# Design review of a minibinder for a Fibrobacter NUDIX domain-containing protein

Target, a NUDIX domain-containing protein from Fibrobacter: MKKGEQMHVACGIAVSGENILICKRVQGGPYAGRWEFPTAVLDAGETLEESLERSFFERLSLNLEEFGRLGAFDSVCARGVRVHAFRVKCPDFSTVLSGYDDAKWVHIKKLERFPLIPDAVTLVNVLQKNIVFFPQ

Starting binder: SAEYAKRAAARIRRWVQKPGLSPEEMEALKEISDEELDALWAEARREASGSEDELHRLFKERLLELHAQQ

All structures and outcomes here are a model's predictions, and none has been checked by experiment.

1. Swapping binder Arg11 to Phe gives a candidate that ranks far worse than the starting design, the first working design. From helix 1, Arg11 forms a salt bridge with target Glu53, hydrogen-bonds to the backbone of Glu50 and packs against Glu53, Arg54 and Phe57. Phenylalanine can make neither polar link, which may be why the binder no longer has a reliable placement.

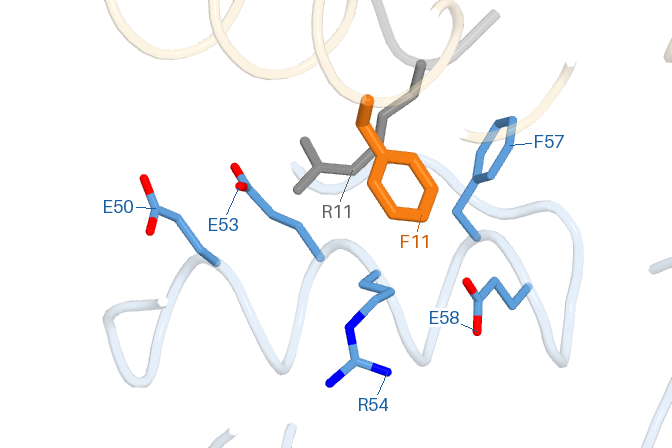
Arg11 to Phe near target Glu50, Glu53, Arg54 and Phe57, with the old side chain gray, the new one orange and target residues blue. In every panel, a dashed line is a polar contact in that particular model; only those that persist from model to model count as bonds in the text.

2. Arg11 to Trp also scores far below the working design, and the binding arrangement is uncertain. Tryptophan has a hydrogen-bond donor, but its rigid, neutral ring seems a poor substitute for a flexible, charged side chain beside target Glu53.

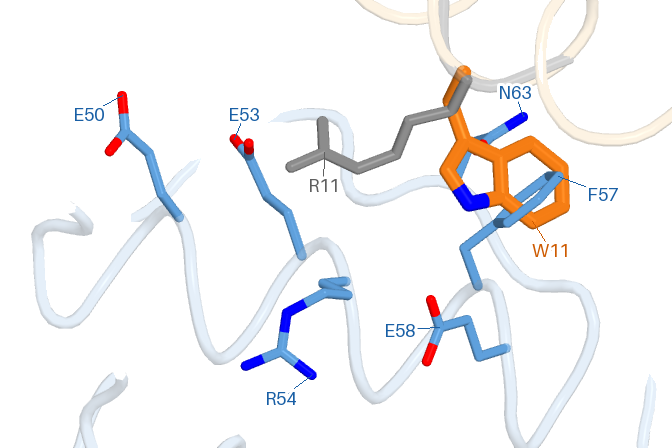
Arg11 to Trp, laid onto the earlier design's pose, near target Glu50, Glu53, Arg54 and Phe57.

3. Arg46 to Tyr with Ser49 to Asn ranks worse. Binder Arg46, in helix 3, rests against target Phe93, while Ser49 sits in a loop without a lasting contact. Losing the arginine is the likelier cause, but the swaps come together and the new complex is too uncertain to separate them.

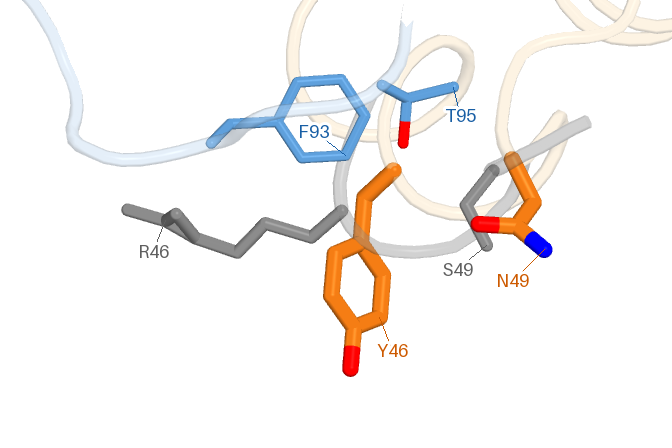
Arg46 to Tyr and Ser49 to Asn, with target Phe93 and Thr95.

4. Ala8 to Gln scores about level with the working design. In helix 1, the alanine's packing against target Asn63 becomes a hydrogen bond. Binder Arg7 gains a salt bridge to target Glu50, and binder Glu52 a hydrogen bond to Ser98, while binder Tyr4 leaves target Glu65, Glu66 and Phe67 for Glu53. The gains and losses apparently cancel, and Ala8 stays.

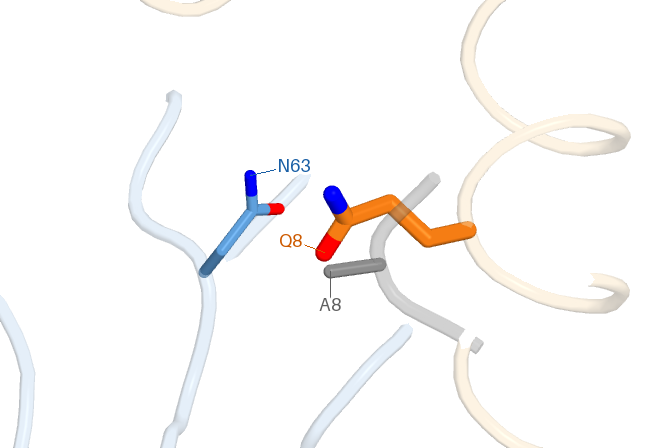
Ala8 to Gln beside target Asn63.

5. With Arg11 to Met and Ser49 to Glu, the candidate scores below the working design. Methionine is long and flexible like arginine, but cannot pair with target Glu53. That fits the earlier losses at binder position 11, though no dependable complex emerges and the added loop charge may contribute.

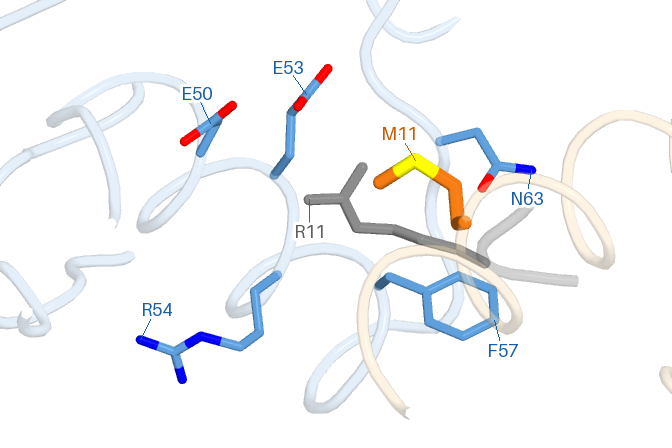
Arg11 to Met near target Glu50, Glu53, Arg54 and Phe57.

6. Arg46 to Glu ranks worse, leaving the binder's position in doubt. The arginine's packing against target Phe93 is no longer assured, and a negative charge may be unwelcome so close to target Asp92.

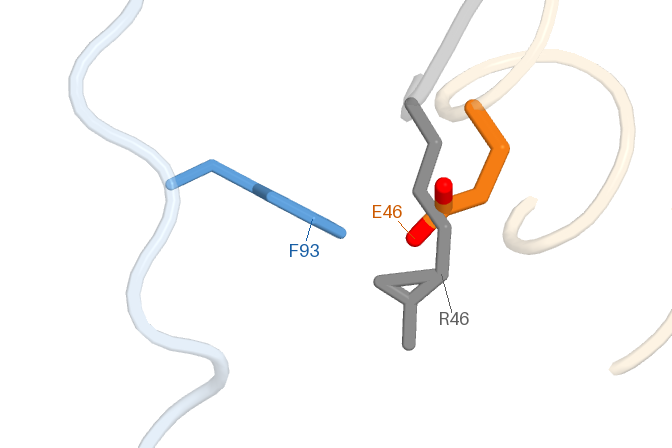
Arg46 to Glu beside target Phe93.

7. Ala42 to Trp together with Arg45 to Tyr scores far below the working design. In helix 3, Ala42 only grazes target Phe93, whereas Arg45 hydrogen-bonds to target Ser61 and Thr95 and packs against both and Phe93. Two large rings might crowd these loops or disrupt the bonds, but with no trustworthy placement neither swap can be singled out.

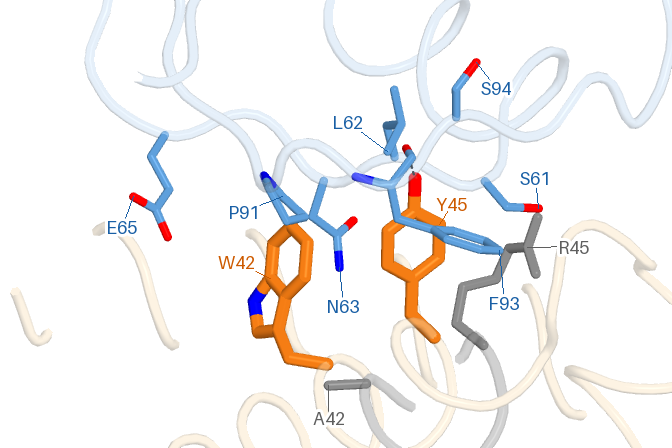
Ala42 to Trp and Arg45 to Tyr near target Ser61, Pro91, Phe93 and Ser94.

8. On its own, Arg45 to Glu ranks far worse, and the model cannot settle how the chains meet. Glutamate is shorter, negative and unable to donate hydrogen bonds, so it probably cannot replace the arginine's links to target Ser61 and Thr95.

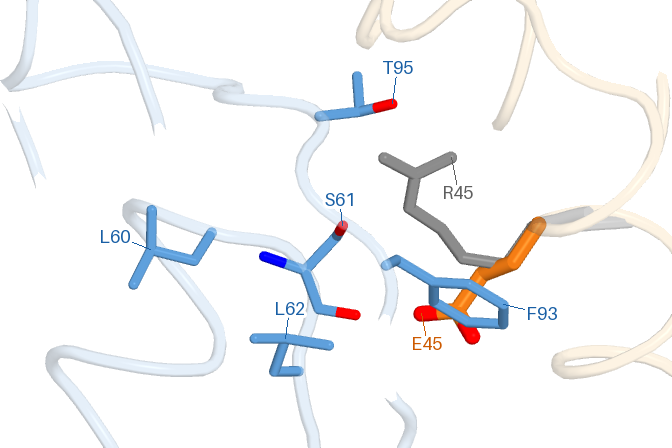
Arg45 to Glu, laid onto the earlier design's pose, near target Ser61, Phe93 and Thr95.

9. Arg7 to His scores below the working design. Binder Arg7 supplies a second salt bridge from helix 1 to target Glu53. Histidine is shorter and mostly neutral, which could explain why the complex becomes uncertain.

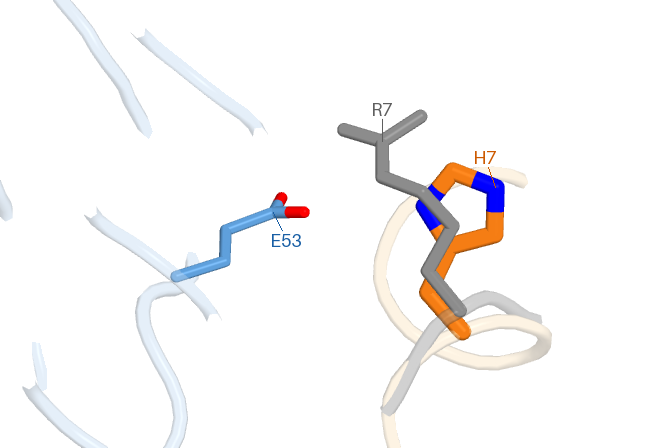
Arg7 to His beside target Glu53.

10. A candidate combining Arg45 to Tyr and Arg46 to His ranks far worse and has no convincing binding mode. Helix 3 gives up two positive charges, along with the side chains that meet target Ser61, Phe93 and Thr95. Both candidates carrying Tyr45 fare badly, though neither tests it alone.

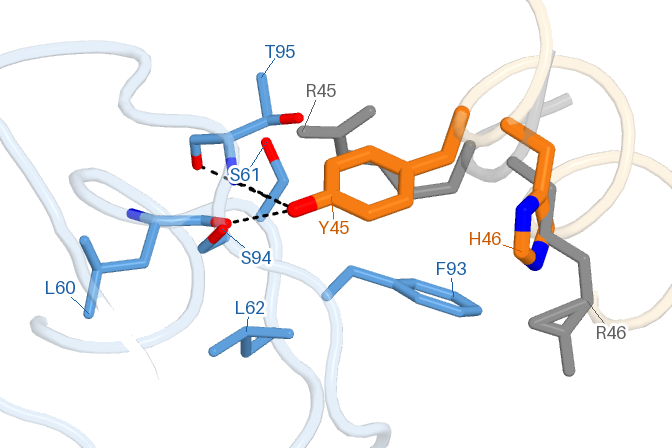
Arg45 to Tyr and Arg46 to His near target Ser61, Phe93 and Thr95.

11. Arg11 to Tyr scores far below the working design, again without a well-defined complex. Its hydroxyl evidently cannot replace the links to target Glu50 and Glu53. All three aromatic swaps here lose heavily, suggesting that charge and reach matter more than offering a ring to target Phe57.

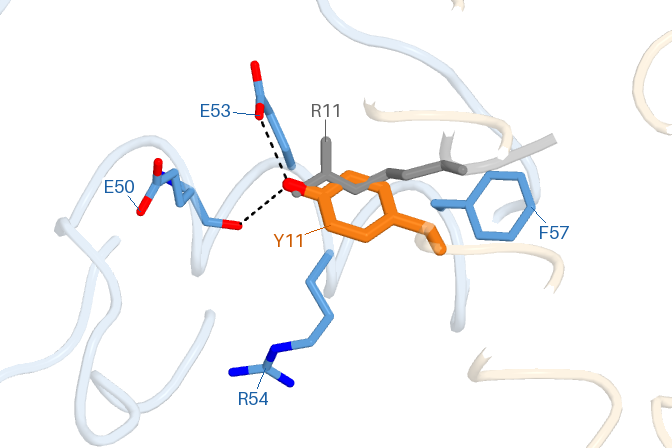
Arg11 to Tyr near target Glu50, Glu53, Arg54 and Phe57.

12. With Arg7 to Tyr, the candidate ranks far worse. A neutral ring cannot keep the salt bridge to target Glu53, a plausible reason why the binder finds no clear position. The starting design remains the working design.

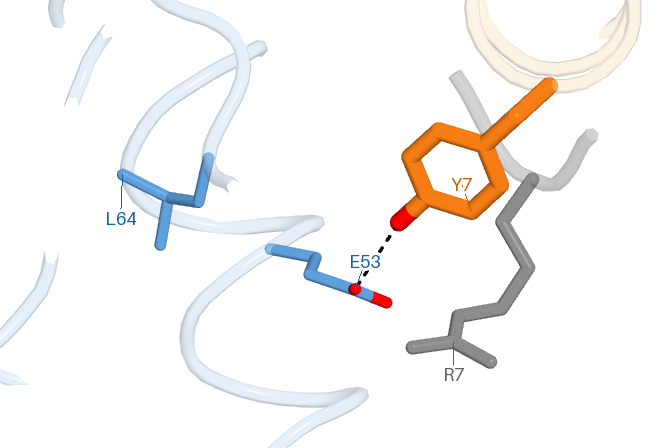
Arg7 to Tyr near target Glu53 and Leu64.

13. Arg45 to Lys with Glu52 to Gln scores above the working design. Binder Lys45 still packs against target Ser61, but trades the Phe93 and Thr95 contacts for a salt bridge to Asp92 and hydrogen bonds to the backbones of Ser61 and Ser94. In helix 4, Glu52 only brushed target Leu97, whereas Gln52 hydrogen-bonds to Ser61 and packs against Val96, which binder Leu55 now meets too. Lysine's compact charged tip and glutamine's neutral amide both appear to suit these loops, although their shares of the gain are unknown. Both swaps enter the working design.

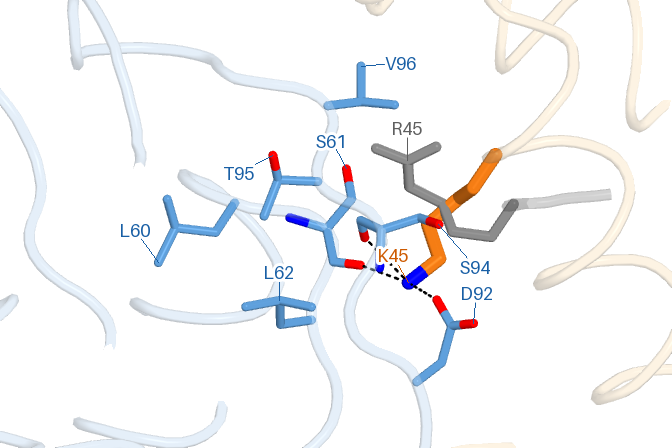
Arg45 to Lys among target Ser61, Asp92, Ser94 and Val96.

14. Arg7 to Asn plus Ile12 to Val ranks far worse than the new working design. In helix 1, the short Asn7 loses the salt bridge to target Glu53 and finds no steady partner, while Val12 still packs against Phe57. Binder Ala8 leaves target Asn63, and binder Lys18 gains a salt bridge to Glu58. The loss at position 7 fits earlier results, but the smaller valine may share the blame.

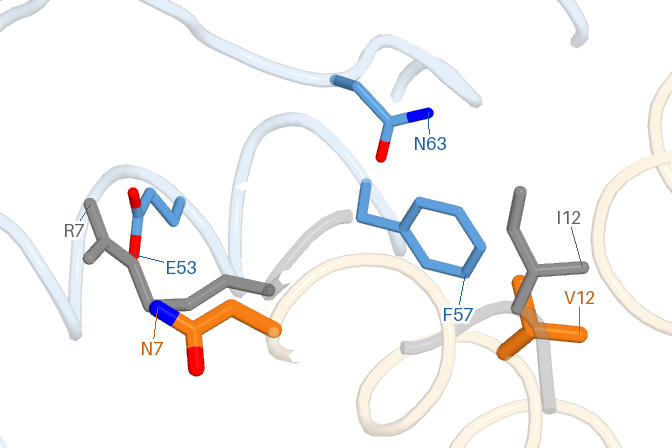
Arg7 to Asn and Ile12 to Val, with target Glu53, Phe57 and Asn63.

15. Trp41 to Phe ranks better and is carried forward. Both rings pack from helix 3 against target Phe57 and Ser61, so the contacts alone do not explain the gain. The smaller ring may simply fit more comfortably.

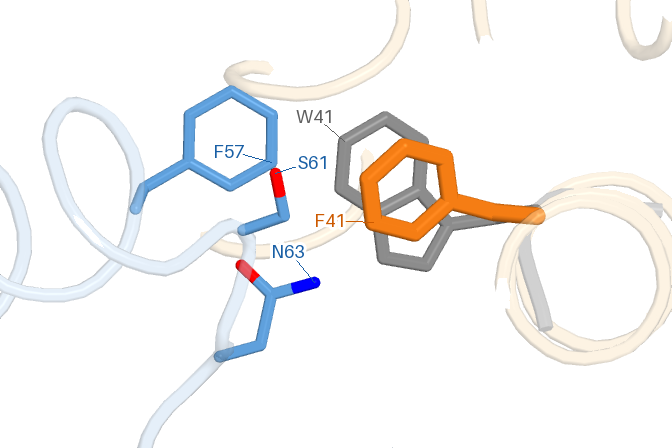
Trp41 to Phe near target Phe57, Ser61 and Asn63.

16. Arg7 to Lys scores below the working design, even though the salt bridge to target Glu53 survives. Positive charge alone seems insufficient here. Arginine's longer reach and broader hydrogen-bonding group may matter, but the contacts do not establish that.

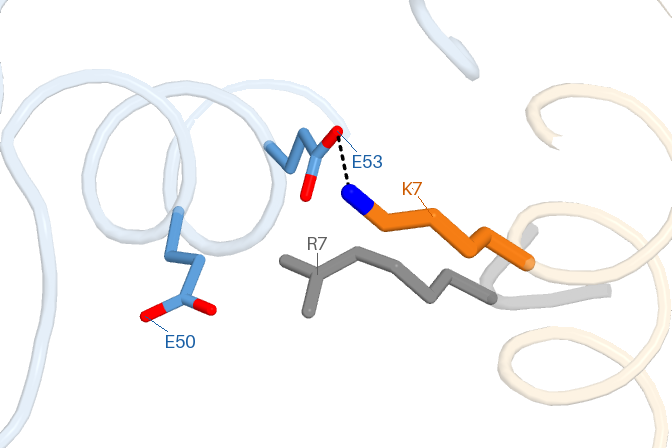
Arg7 to Lys near target Glu50 and Glu53.

17. The reversal, Lys45 to Arg, ranks far worse. Arginine keeps the salt bridge to target Asp92 and the backbone bonds to Ser61 and Ser94. It adds packing against Leu62 and Asp92 but loses the lysine's contact with Val96, and binder Ala42 loses its contact with Asp92. These modest shifts do not clearly explain so large a drop, but the swap does show that lysine is favored here when Phe41 and Gln52 are present.

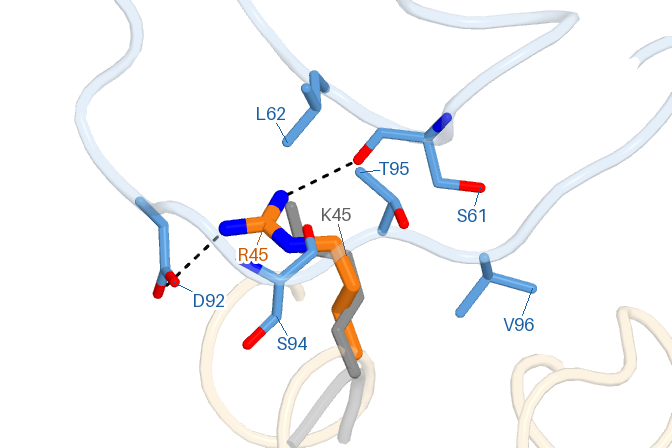
Lys45 to Arg among target Ser61, Leu62, Asp92, Ser94 and Val96.

18. Ala42 to Arg scores above the working design and is kept. From helix 3, alanine touched only target Asp92, while arginine packs against both Pro91 and Asp92. Wider coverage of this loop probably helps, and the positive charge may suit the aspartate, although no salt bridge appears. Binder Lys45 loses its Val96 contact, which therefore seems dispensable.

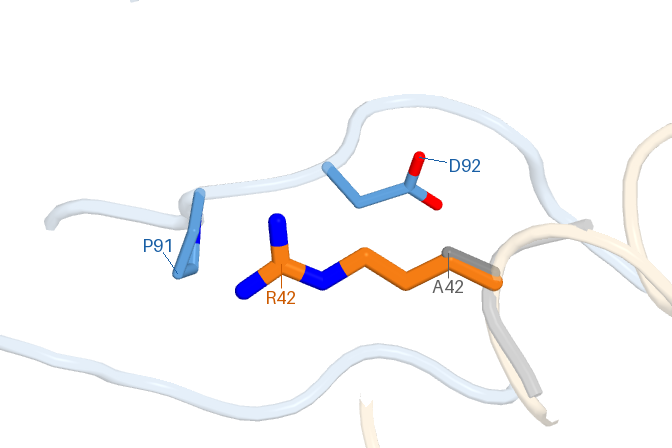
Ala42 to Arg beside target Pro91 and Asp92.

The best design carries Trp41 to Phe, Ala42 to Arg, Arg45 to Lys and Glu52 to Gln. It ranks far better than the start, and its interface is predicted with confidence.

Final binder: SAEYAKRAAARIRRWVQKPGLSPEEMEALKEISDEELDALFREAKREASGSQDELHRLFKERLLELHAQQ

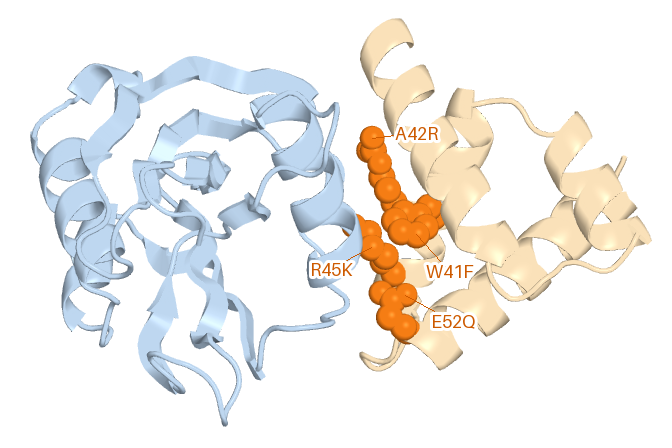
The final complex, with the target pale blue, the binder pale orange and the side chains that differ from the start as orange spheres.

The predictions favor arginine at binder positions 7 and 11, both paired with target Glu53. In the final design, Arg11 also bonds to the backbone of target Glu50, and Arg7 to the backbones of Leu64 and Glu65. Nearby, target Phe57 is covered by the binder's hydrophobic Ile12, Trp15 and Phe41, with phenylalanine preferred to tryptophan at 41. Binder Tyr4 and Ala8 pack against target Asn63, and glutamine at 8 brings no advantage.

Around target Asp92, the predictions favor positive side chains on helix 3: Arg42 for packing, and Lys45 and Arg46 for salt bridges. From helix 4, Gln52 bonds to target Ser61 and joins Leu55 against Val96, though glutamine's benefit is never tested alone. The swaps to avoid are aromatic rings at binder positions 7 and 11 and glutamate at 45 or 46. Nor are lysine and arginine interchangeable: the predictions prefer arginine at 7 and lysine at 45.